How does a small helical protein grip a surface that is oily in one place and charged in the next? This site on the FMN-binding protein from Thermoanaerobaculum combines strands bearing aromatic and aliphatic side chains, loops with exposed backbone, and several acidic and basic groups. A partner must cover the nonpolar surface while compensating any polar group it deprives of water.

Target sequence: MCFNGTLLRRGGALLLPGLCAAVLSARVLKTPEEAIALAFPGTQVTKEAHYLTPQQKATLAAQGVGEVPGLVFQYRVQREGQLLAFAYLDTHRVRTLPETLLVILNPQGQVLRVEVLAFAEPPDYLPRESWYRQFAGTSPEKPPRLGENLRPVAGATLTAQATATAVRRVLALHQVLSP

Starting minibinder, 65 residues: SELRRQIRDAAKDTVRQFRRALGDEGDDEDDYDSLKAKAEENNNVIMVENIDELEALDEEIKELE

Computed backbone of the complex, before any changes:
Amino acid sequence: MCFNGTLLRRGGALLLPGLCAAVLSARVLKTPEEAIALAFPGTQVTKEAHYLTPQQKATLAAQGVGEVPGLVFQYRVQREGQLLAFAYLDTHRVRTLPETLLVILNPQGQVLRVEVLAFAEPPDYLPRESWYRQFAGTSPEKPPRLGENLRPVAGATLTAQATATAVRRVLALHQVLSP
Amino acid sequence: SELRRQIRDAAKDTVRQFRRALGDEGDDEDDYDSLKAKAEENNNVIMVENIDELEALDEEIKELE
Repeated sequence: MCFNGTLLRRGGALLLPGLCAAVLSARVLKTPEEAIALAFPGTQVTKEAHYLTPQQKATLAAQGVGEVPGLVFQYRVQREGQLLAFAYLDTHRVRTLPETLLVILNPQGQVLRVEVLAFAEPPDYLPRESWYRQFAGTSPEKPPRLGENLRPVAGATLTAQATATAVRRVLALHQVLSP
Repeated sequence: SELRRQIRDAAKDTVRQFRRALGDEGDDEDDYDSLKAKAEENNNVIMVENIDELEALDEEIKELE
């Protein structure tokens, strides 16, 4: 007997490949490609690596957005040659464990959406989806900050602060990469 | 050679950031295997892919030197 889980007939505590994958993916919510495809159906997505020059890093250091990586992964989202969005991966520590965000910007550099792609802290530290909608429309001129234009989150303050800082970092990065 | 050095330094900065995000206090910028293992402990396949890309870049630059 054969189907996708070919390990069913092995002795002992047989593990289906899919079952093992499900356990391993418990902390990964979405891939970047899945998140973009949901937000922008029928688009072409290209991933590029951008390195920051020492001068660009110095410019960013002056803005107090935490440590900026020397290499940045950027997604460009296009439909029939028209640019619809940029997206950036940002991986950072929340409390003791990391999360990975996808920050999606319109062509004008304003935030369209923030997606949580991977979250390693306990689920109670993950803000509800509606909290992330507050980032929409933020920009370098109106950056996201807790207690100003973002509601705080009881029981998830470290996550909310890490997210707000990460989005400010991406906004600053995008300005440097998009002259 | 100056451009190659800048790119390598940028890759090292990213490795260091990933170690900080993972709570890893190691400082061996060339030990991609240990970094990847820690990302796998966190089930973060996105970081693993990014680490693979950084390693490939480092290998390409080493071959030009």

All structures and outcomes are computed rather than measured, with each effect drawn from a comparison of modelled interfaces. Each mutant is built on and judged against the incumbent, the best design so far. Residues belong to the binder unless assigned to the target.

What do R16G/A21L/L57P, in helices 1 and 3, do to the starting design?

Prediction: Binding is expected to be weaker, and the starting design stays. Beforehand, A21 rests on target H92, L57 grazes target L71, and R16 has no lasting partner. The mutant cannot be placed reliably, so its contacts are unknown. Glycine and proline both tend to destabilize helices, so the leucine need not be to blame.

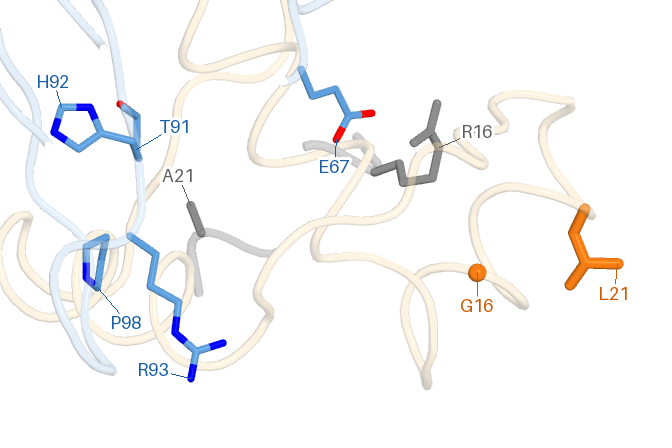
A21L/R16G overlaid on the incumbent's pose near target E67, H92 and P98, with old side chains gray, new ones orange and target residues blue. The close-ups each come from a single predicted structure, whose polar contacts are dashed; the discussion ignores those that don't recur across predictions.

How does the charge reversal E53R in helix 3 fare?

Prediction: The calculation disfavors it, and it is dropped. E53 forms a salt bridge with target K47 and lies against target F73. No dependable binding geometry emerges with arginine, which probably turns attraction to the lysine into repulsion.

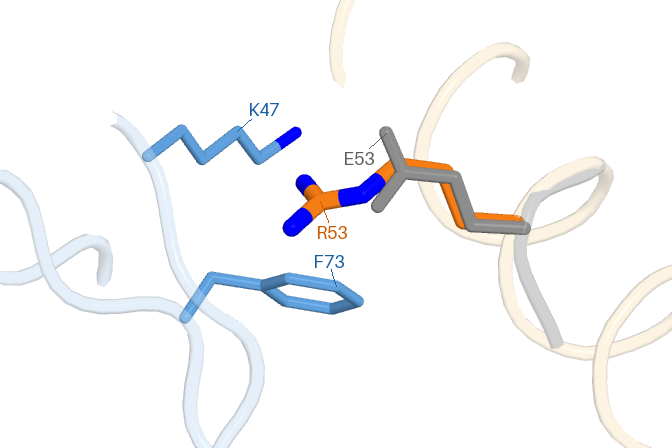
E53R overlaid on the incumbent's pose beside target K47 and F73.

What follows from A10K/N42K/M47I, one edit in each helix?

Prediction: Modelled binding is far weaker, so the incumbent stands. A10, N42 and M47 touch target G70, P98 and T91, respectively, whereas the mutant's position is uncertain. Long, charged lysines may fit poorly against these uncharged loop residues, but no edit is tested separately.

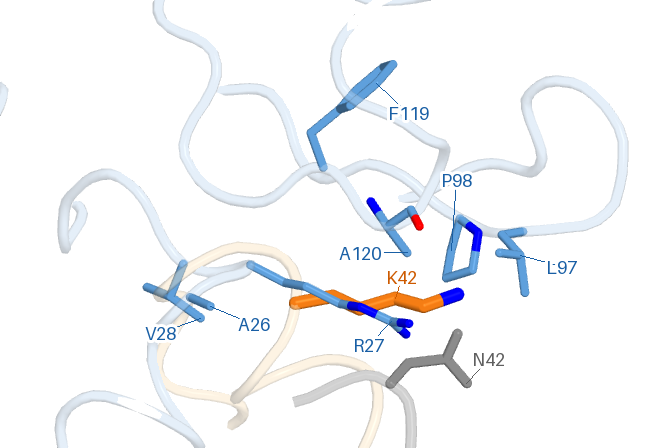
N42K overlaid on the incumbent's pose near target L97, P98 and A120.

What is the effect of L3V/Q6L/D13S/V45I, mostly in helix 1?

Prediction: The set is expected to reduce affinity greatly and is discarded. L3, Q6 and V45 originally meet target Y51, P54 and V28, while D13 pairs with target K57. Serine cannot preserve that salt bridge, a plausible cost, though there is no trustworthy mutant complex to inspect.

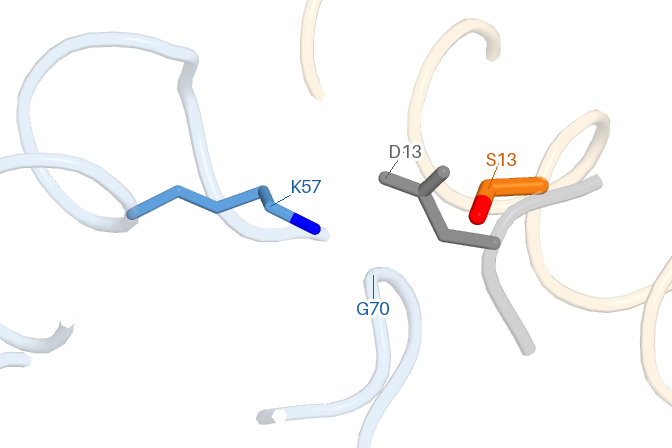
D13S overlaid on the incumbent's pose beside target K57 and G70.

What happens with A21V alone, in helix 1?

Prediction: Computed binding is stronger, making this the new incumbent. Valine keeps alanine's contact with target H92 and also reaches target P98, suggesting that its extra methyl groups fill spare room. Elsewhere, L57 replaces L3 against target Y51.

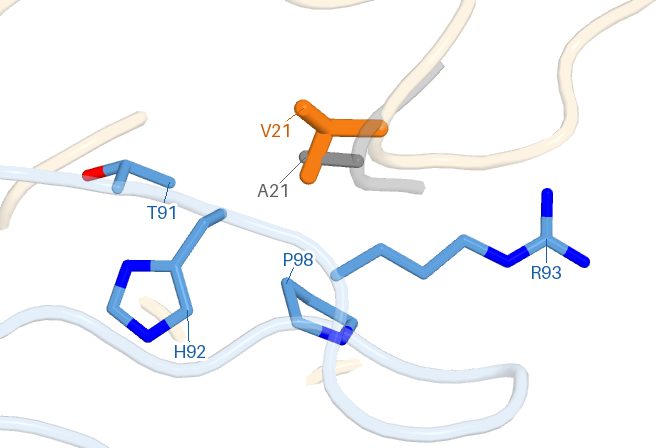
A21V among target T91, H92, R93 and P98.

How does A10L/V21N/N42D/N44S compare?

Prediction: It is heavily disfavored by the calculation and set aside. In the incumbent, A10 meets target Y51 and G70, V21 and N42 share target P98, and loop residue N44 hydrogen-bonds to target T100. The mutant finds no convincing placement. Added polarity around the proline and a shorter reach at position 44 could both contribute.

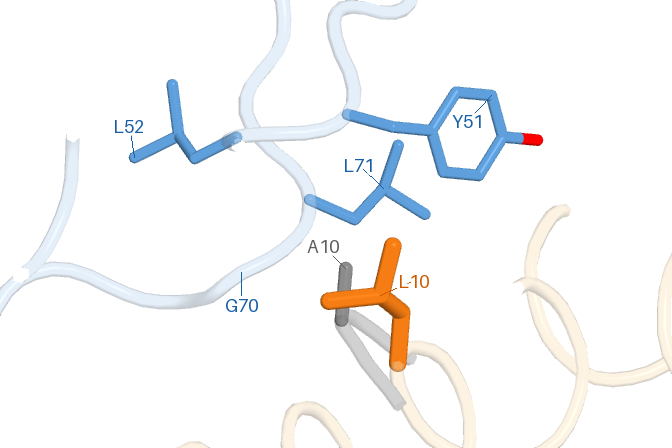
A10L near target Y51, L52, G70 and L71.

What about A10V/N42H/M47S/E53D, spread over all three helices?

Prediction: A large loss of affinity is expected, leaving the incumbent unchanged. The mutant's contacts cannot be assigned. Serine may forfeit the packing of M47 against target T91, and aspartate may fall short of target K47. The edits at position 10, by target G70, and position 42, by target P98, could matter too.

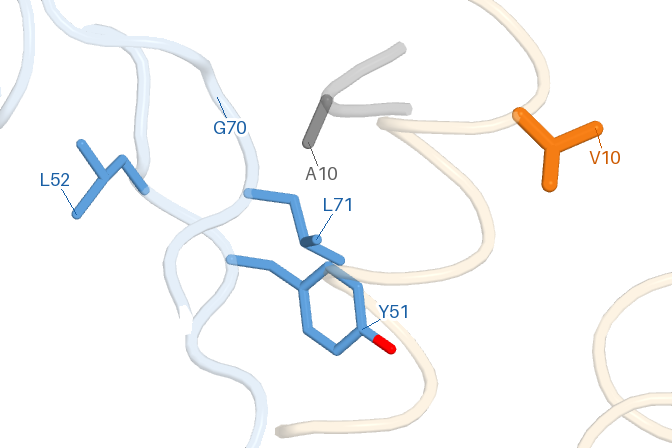
A10V overlaid on the incumbent's pose near target Y51 and G70.

What results from N44P/N50F/E53M, in helix 3 and the loop before it?

Prediction: Binding is computed to be much weaker, and nothing is kept. No reliable complex emerges. Proline cannot reproduce the N44 side-chain hydrogen bond to target T100, methionine cannot form the E53 salt bridge to target K47, and phenylalanine adds bulk where N50 meets target F73. Any of these might be responsible.

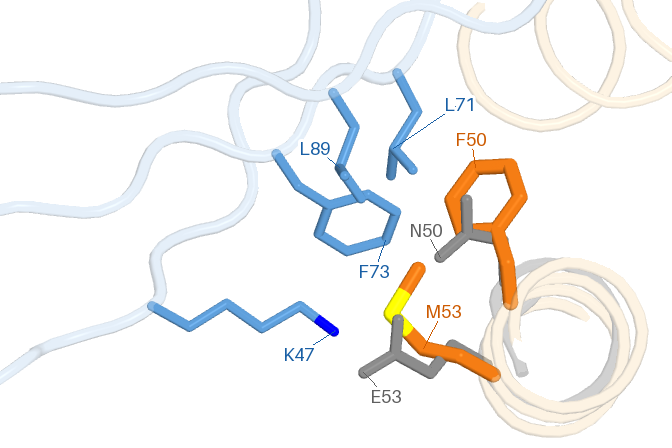
N50F/E53M overlaid on the incumbent's pose near target K47, L71, F73 and L89.

How does I7M/A10Q/I46V, in helices 1 and 3, perform?

Prediction: The calculation favors it, and all three edits carry forward. M7 retains the contact with target Y51, and the smaller V46 still sits among target P32, L89, T100 and L117. Q10 stays against target G70 and adds a hydrogen bond to the backbone of target L52, which alanine's methyl cannot make. That bond is a plausible benefit, although it is not isolated: Q17 also gains one to the backbone of target V68. Meanwhile, E49 comes near the like-charged target E33.

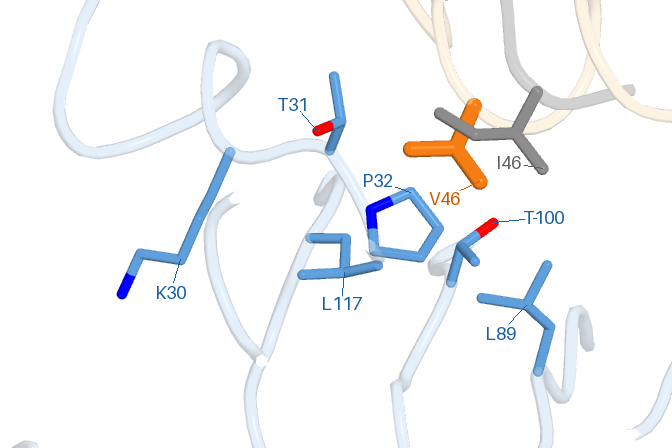
I46V among target P32, L89, T100 and L117.

What does R20K/N42V/L57I do, with an edit in each helix?

Prediction: It is expected to enhance affinity and becomes the incumbent. The contacts do not clearly explain why. K20 gives up the R20 salt bridge to target E67 and only brushes target R93, while R16 takes over the bridge. Position 57 trades packing against target F73 for glancing contact with target Y51 and L71. V42 touches target P98 and A120 as asparagine does, and may better match their nonpolar character.

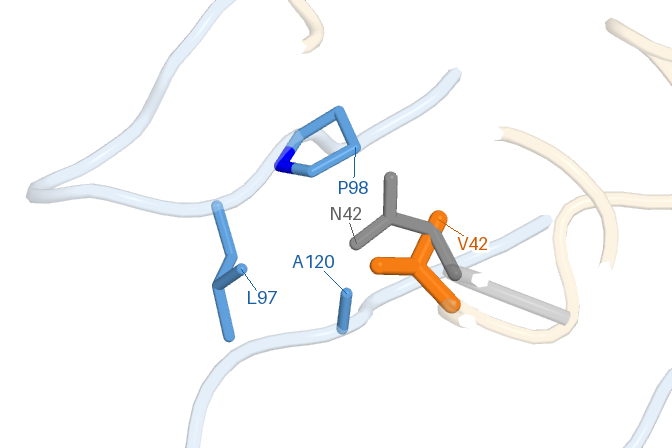
N42V beside target L97, P98 and A120.

What is the effect of N50F by itself, in helix 3?

Prediction: Modelled binding is far weaker, so asparagine remains. N50 lightly touches target K47, F73 and L89, which might seem to invite a larger hydrophobic group. Yet the mutant has no credible docking arrangement, suggesting that the space cannot accommodate a rigid ring. This edit may also have contributed to the earlier N44P/N50F/E53M result.

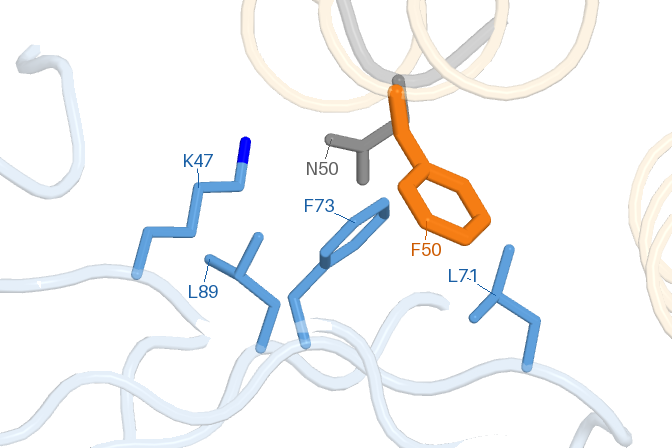
N50F overlaid on the incumbent's pose near target K47, F73 and L89.

And D13E by itself, in helix 1?

Prediction: The calculation strongly disfavors it, and aspartate stays. D13 pairs with target K57 and hydrogen-bonds to the backbone of target G70, despite lying near the acidic target E67. Glutamate preserves the salt bridge, but the backbone bond disappears and the binder shifts. The added methylene apparently spoils a geometry that serves both partners.

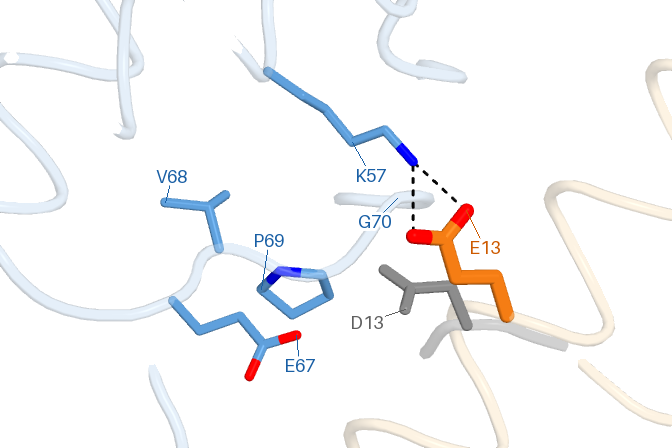
D13E near target K57, E67 and G70.

What comes of Q10N/R16K/F18H/V21Y, all in helix 1?

Prediction: Affinity is expected to fall sharply, and the incumbent holds. N10 keeps the backbone bond to target L52 and adds bonds to target G70 and K57, but loses target Y51 and L71. K16 loses the bridge to target E67, which K20 picks up, and H18 leaves target T91. Y21 touches target T91 and H92 but no longer target P98. Lost packing may outweigh the new polar contacts.

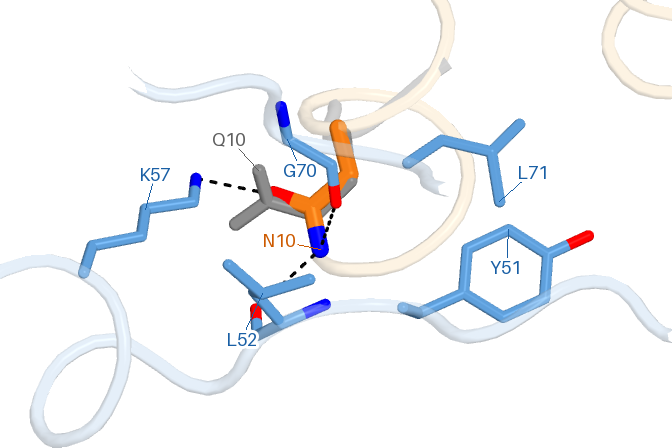
Q10N among target Y51, L52, K57, G70 and L71.

How does Q17I/L22F/E49R/L54I, in helices 1 and 3, compare?

Prediction: Computed binding is stronger, and the whole set is adopted. I17 loses glutamine's bond to the backbone of target V68 but still lies against target E67 and P69. F22 settles onto target T91 and P98, whereas leucine only skims target R93 and P98. Glutamate at position 49 merely grazes target T31, while arginine forms a salt bridge with target E33 and a hydrogen bond to target Y75, albeit near the positive target K47. I54 keeps target L71 and adds target F73. Better packing and charge pairing may share the credit.

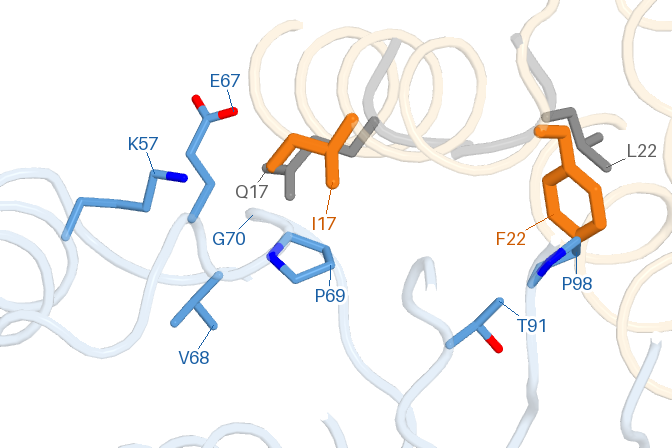
Q17I/L22F near target E67, P69, T91 and P98.

What follows from N44F/N50A/I57M, in the loop and helix 3?

Prediction: The mutant is strongly disfavored by the calculation and is not kept. N44 bonds to target T100 and touches target A118, while N50 and I57 meet target F73. The mutant's placement is unresolved, but phenylalanine's bulk and inability to supply that hydrogen bond are possible causes.

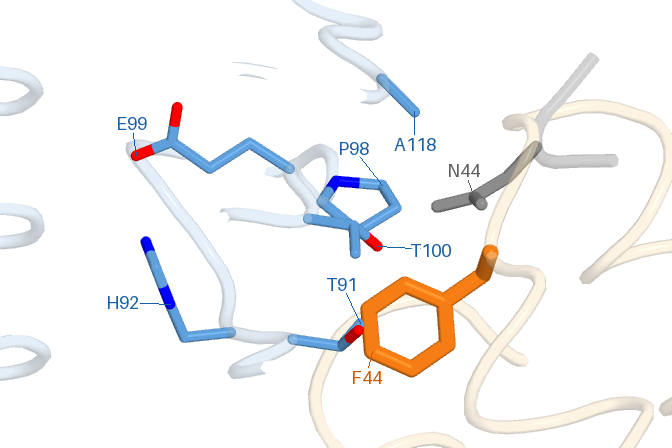
N44F overlaid on the incumbent's pose near target T100 and A118.

What happens with R16H/I17N/F18Y/V42H, in helices 1 and 2?

Prediction: Much weaker binding is expected, so the incumbent remains. R16 pairs with target E67, I17 and F18 cover target P69, and V42 meets target P98 and A120. No secure pose is found after the edits. Mostly neutral histidine probably weakens the charge pairing, while the other edits add polarity at nonpolar contacts.

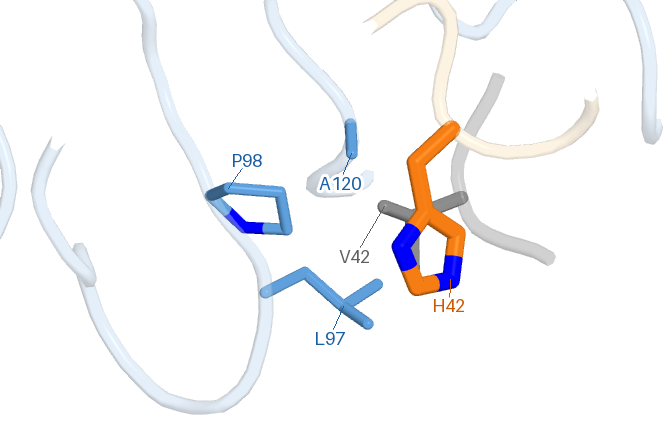
V42H beside target L97, P98 and A120.

The best design overall combines A21V, I7M/A10Q/I46V, R20K/N42V/L57I and Q17I/L22F/E49R/L54I. Its interface is modelled with confidence, and its predicted binding is far stronger than that of the start.

Final sequence: SELRRQMRDQAKDTVRIFRKVFGDEGDDEDDYDSLKAKAEEVNNVVMVRNIDEIEAIDEEIKELE

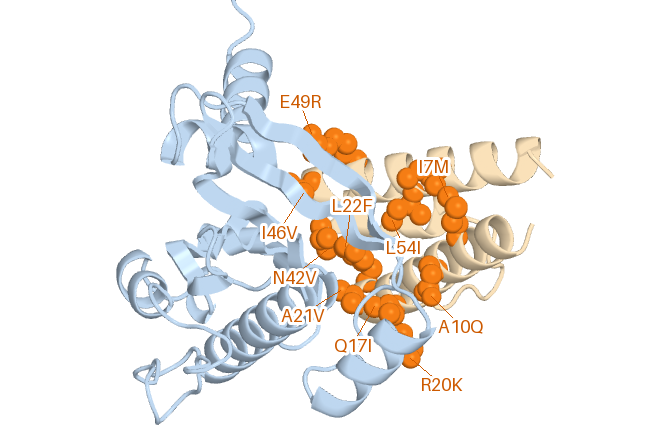
The final complex, with the target pale blue, the binder pale orange and side chains that differ from the start as orange spheres.

The predictions favor a binder that fits nonpolar side chains to the target's strands and loops. In helix 1, M7 covers target Y51, I17 and F18 cover target P69, and V21 and F22 share the patch at target T91, H92 and P98. V42 meets target P98 and A120, V46 sits among target P32, L89 and L117, M47 touches target T91, and I54 and I57 meet target F73. Only valine at position 21 is an individually demonstrated gain in the model, as the other retained edits arrive in groups.

The favored polar groups have suitable reach as well as charge. Q10, D13 and T14 hydrogen-bond to the target backbone, and N44 to target T100. Acidic D13 and E53 face target K57 and K47, while basic R16 and K20 face target E67, and R49 faces target E33. The clearest things to avoid are a longer acid at position 13, a bulky ring at 50 and a positive charge at 53. Combined edits argue more tentatively against helix breakers, removing the amide at 44, and adding polarity around target P69 and P98.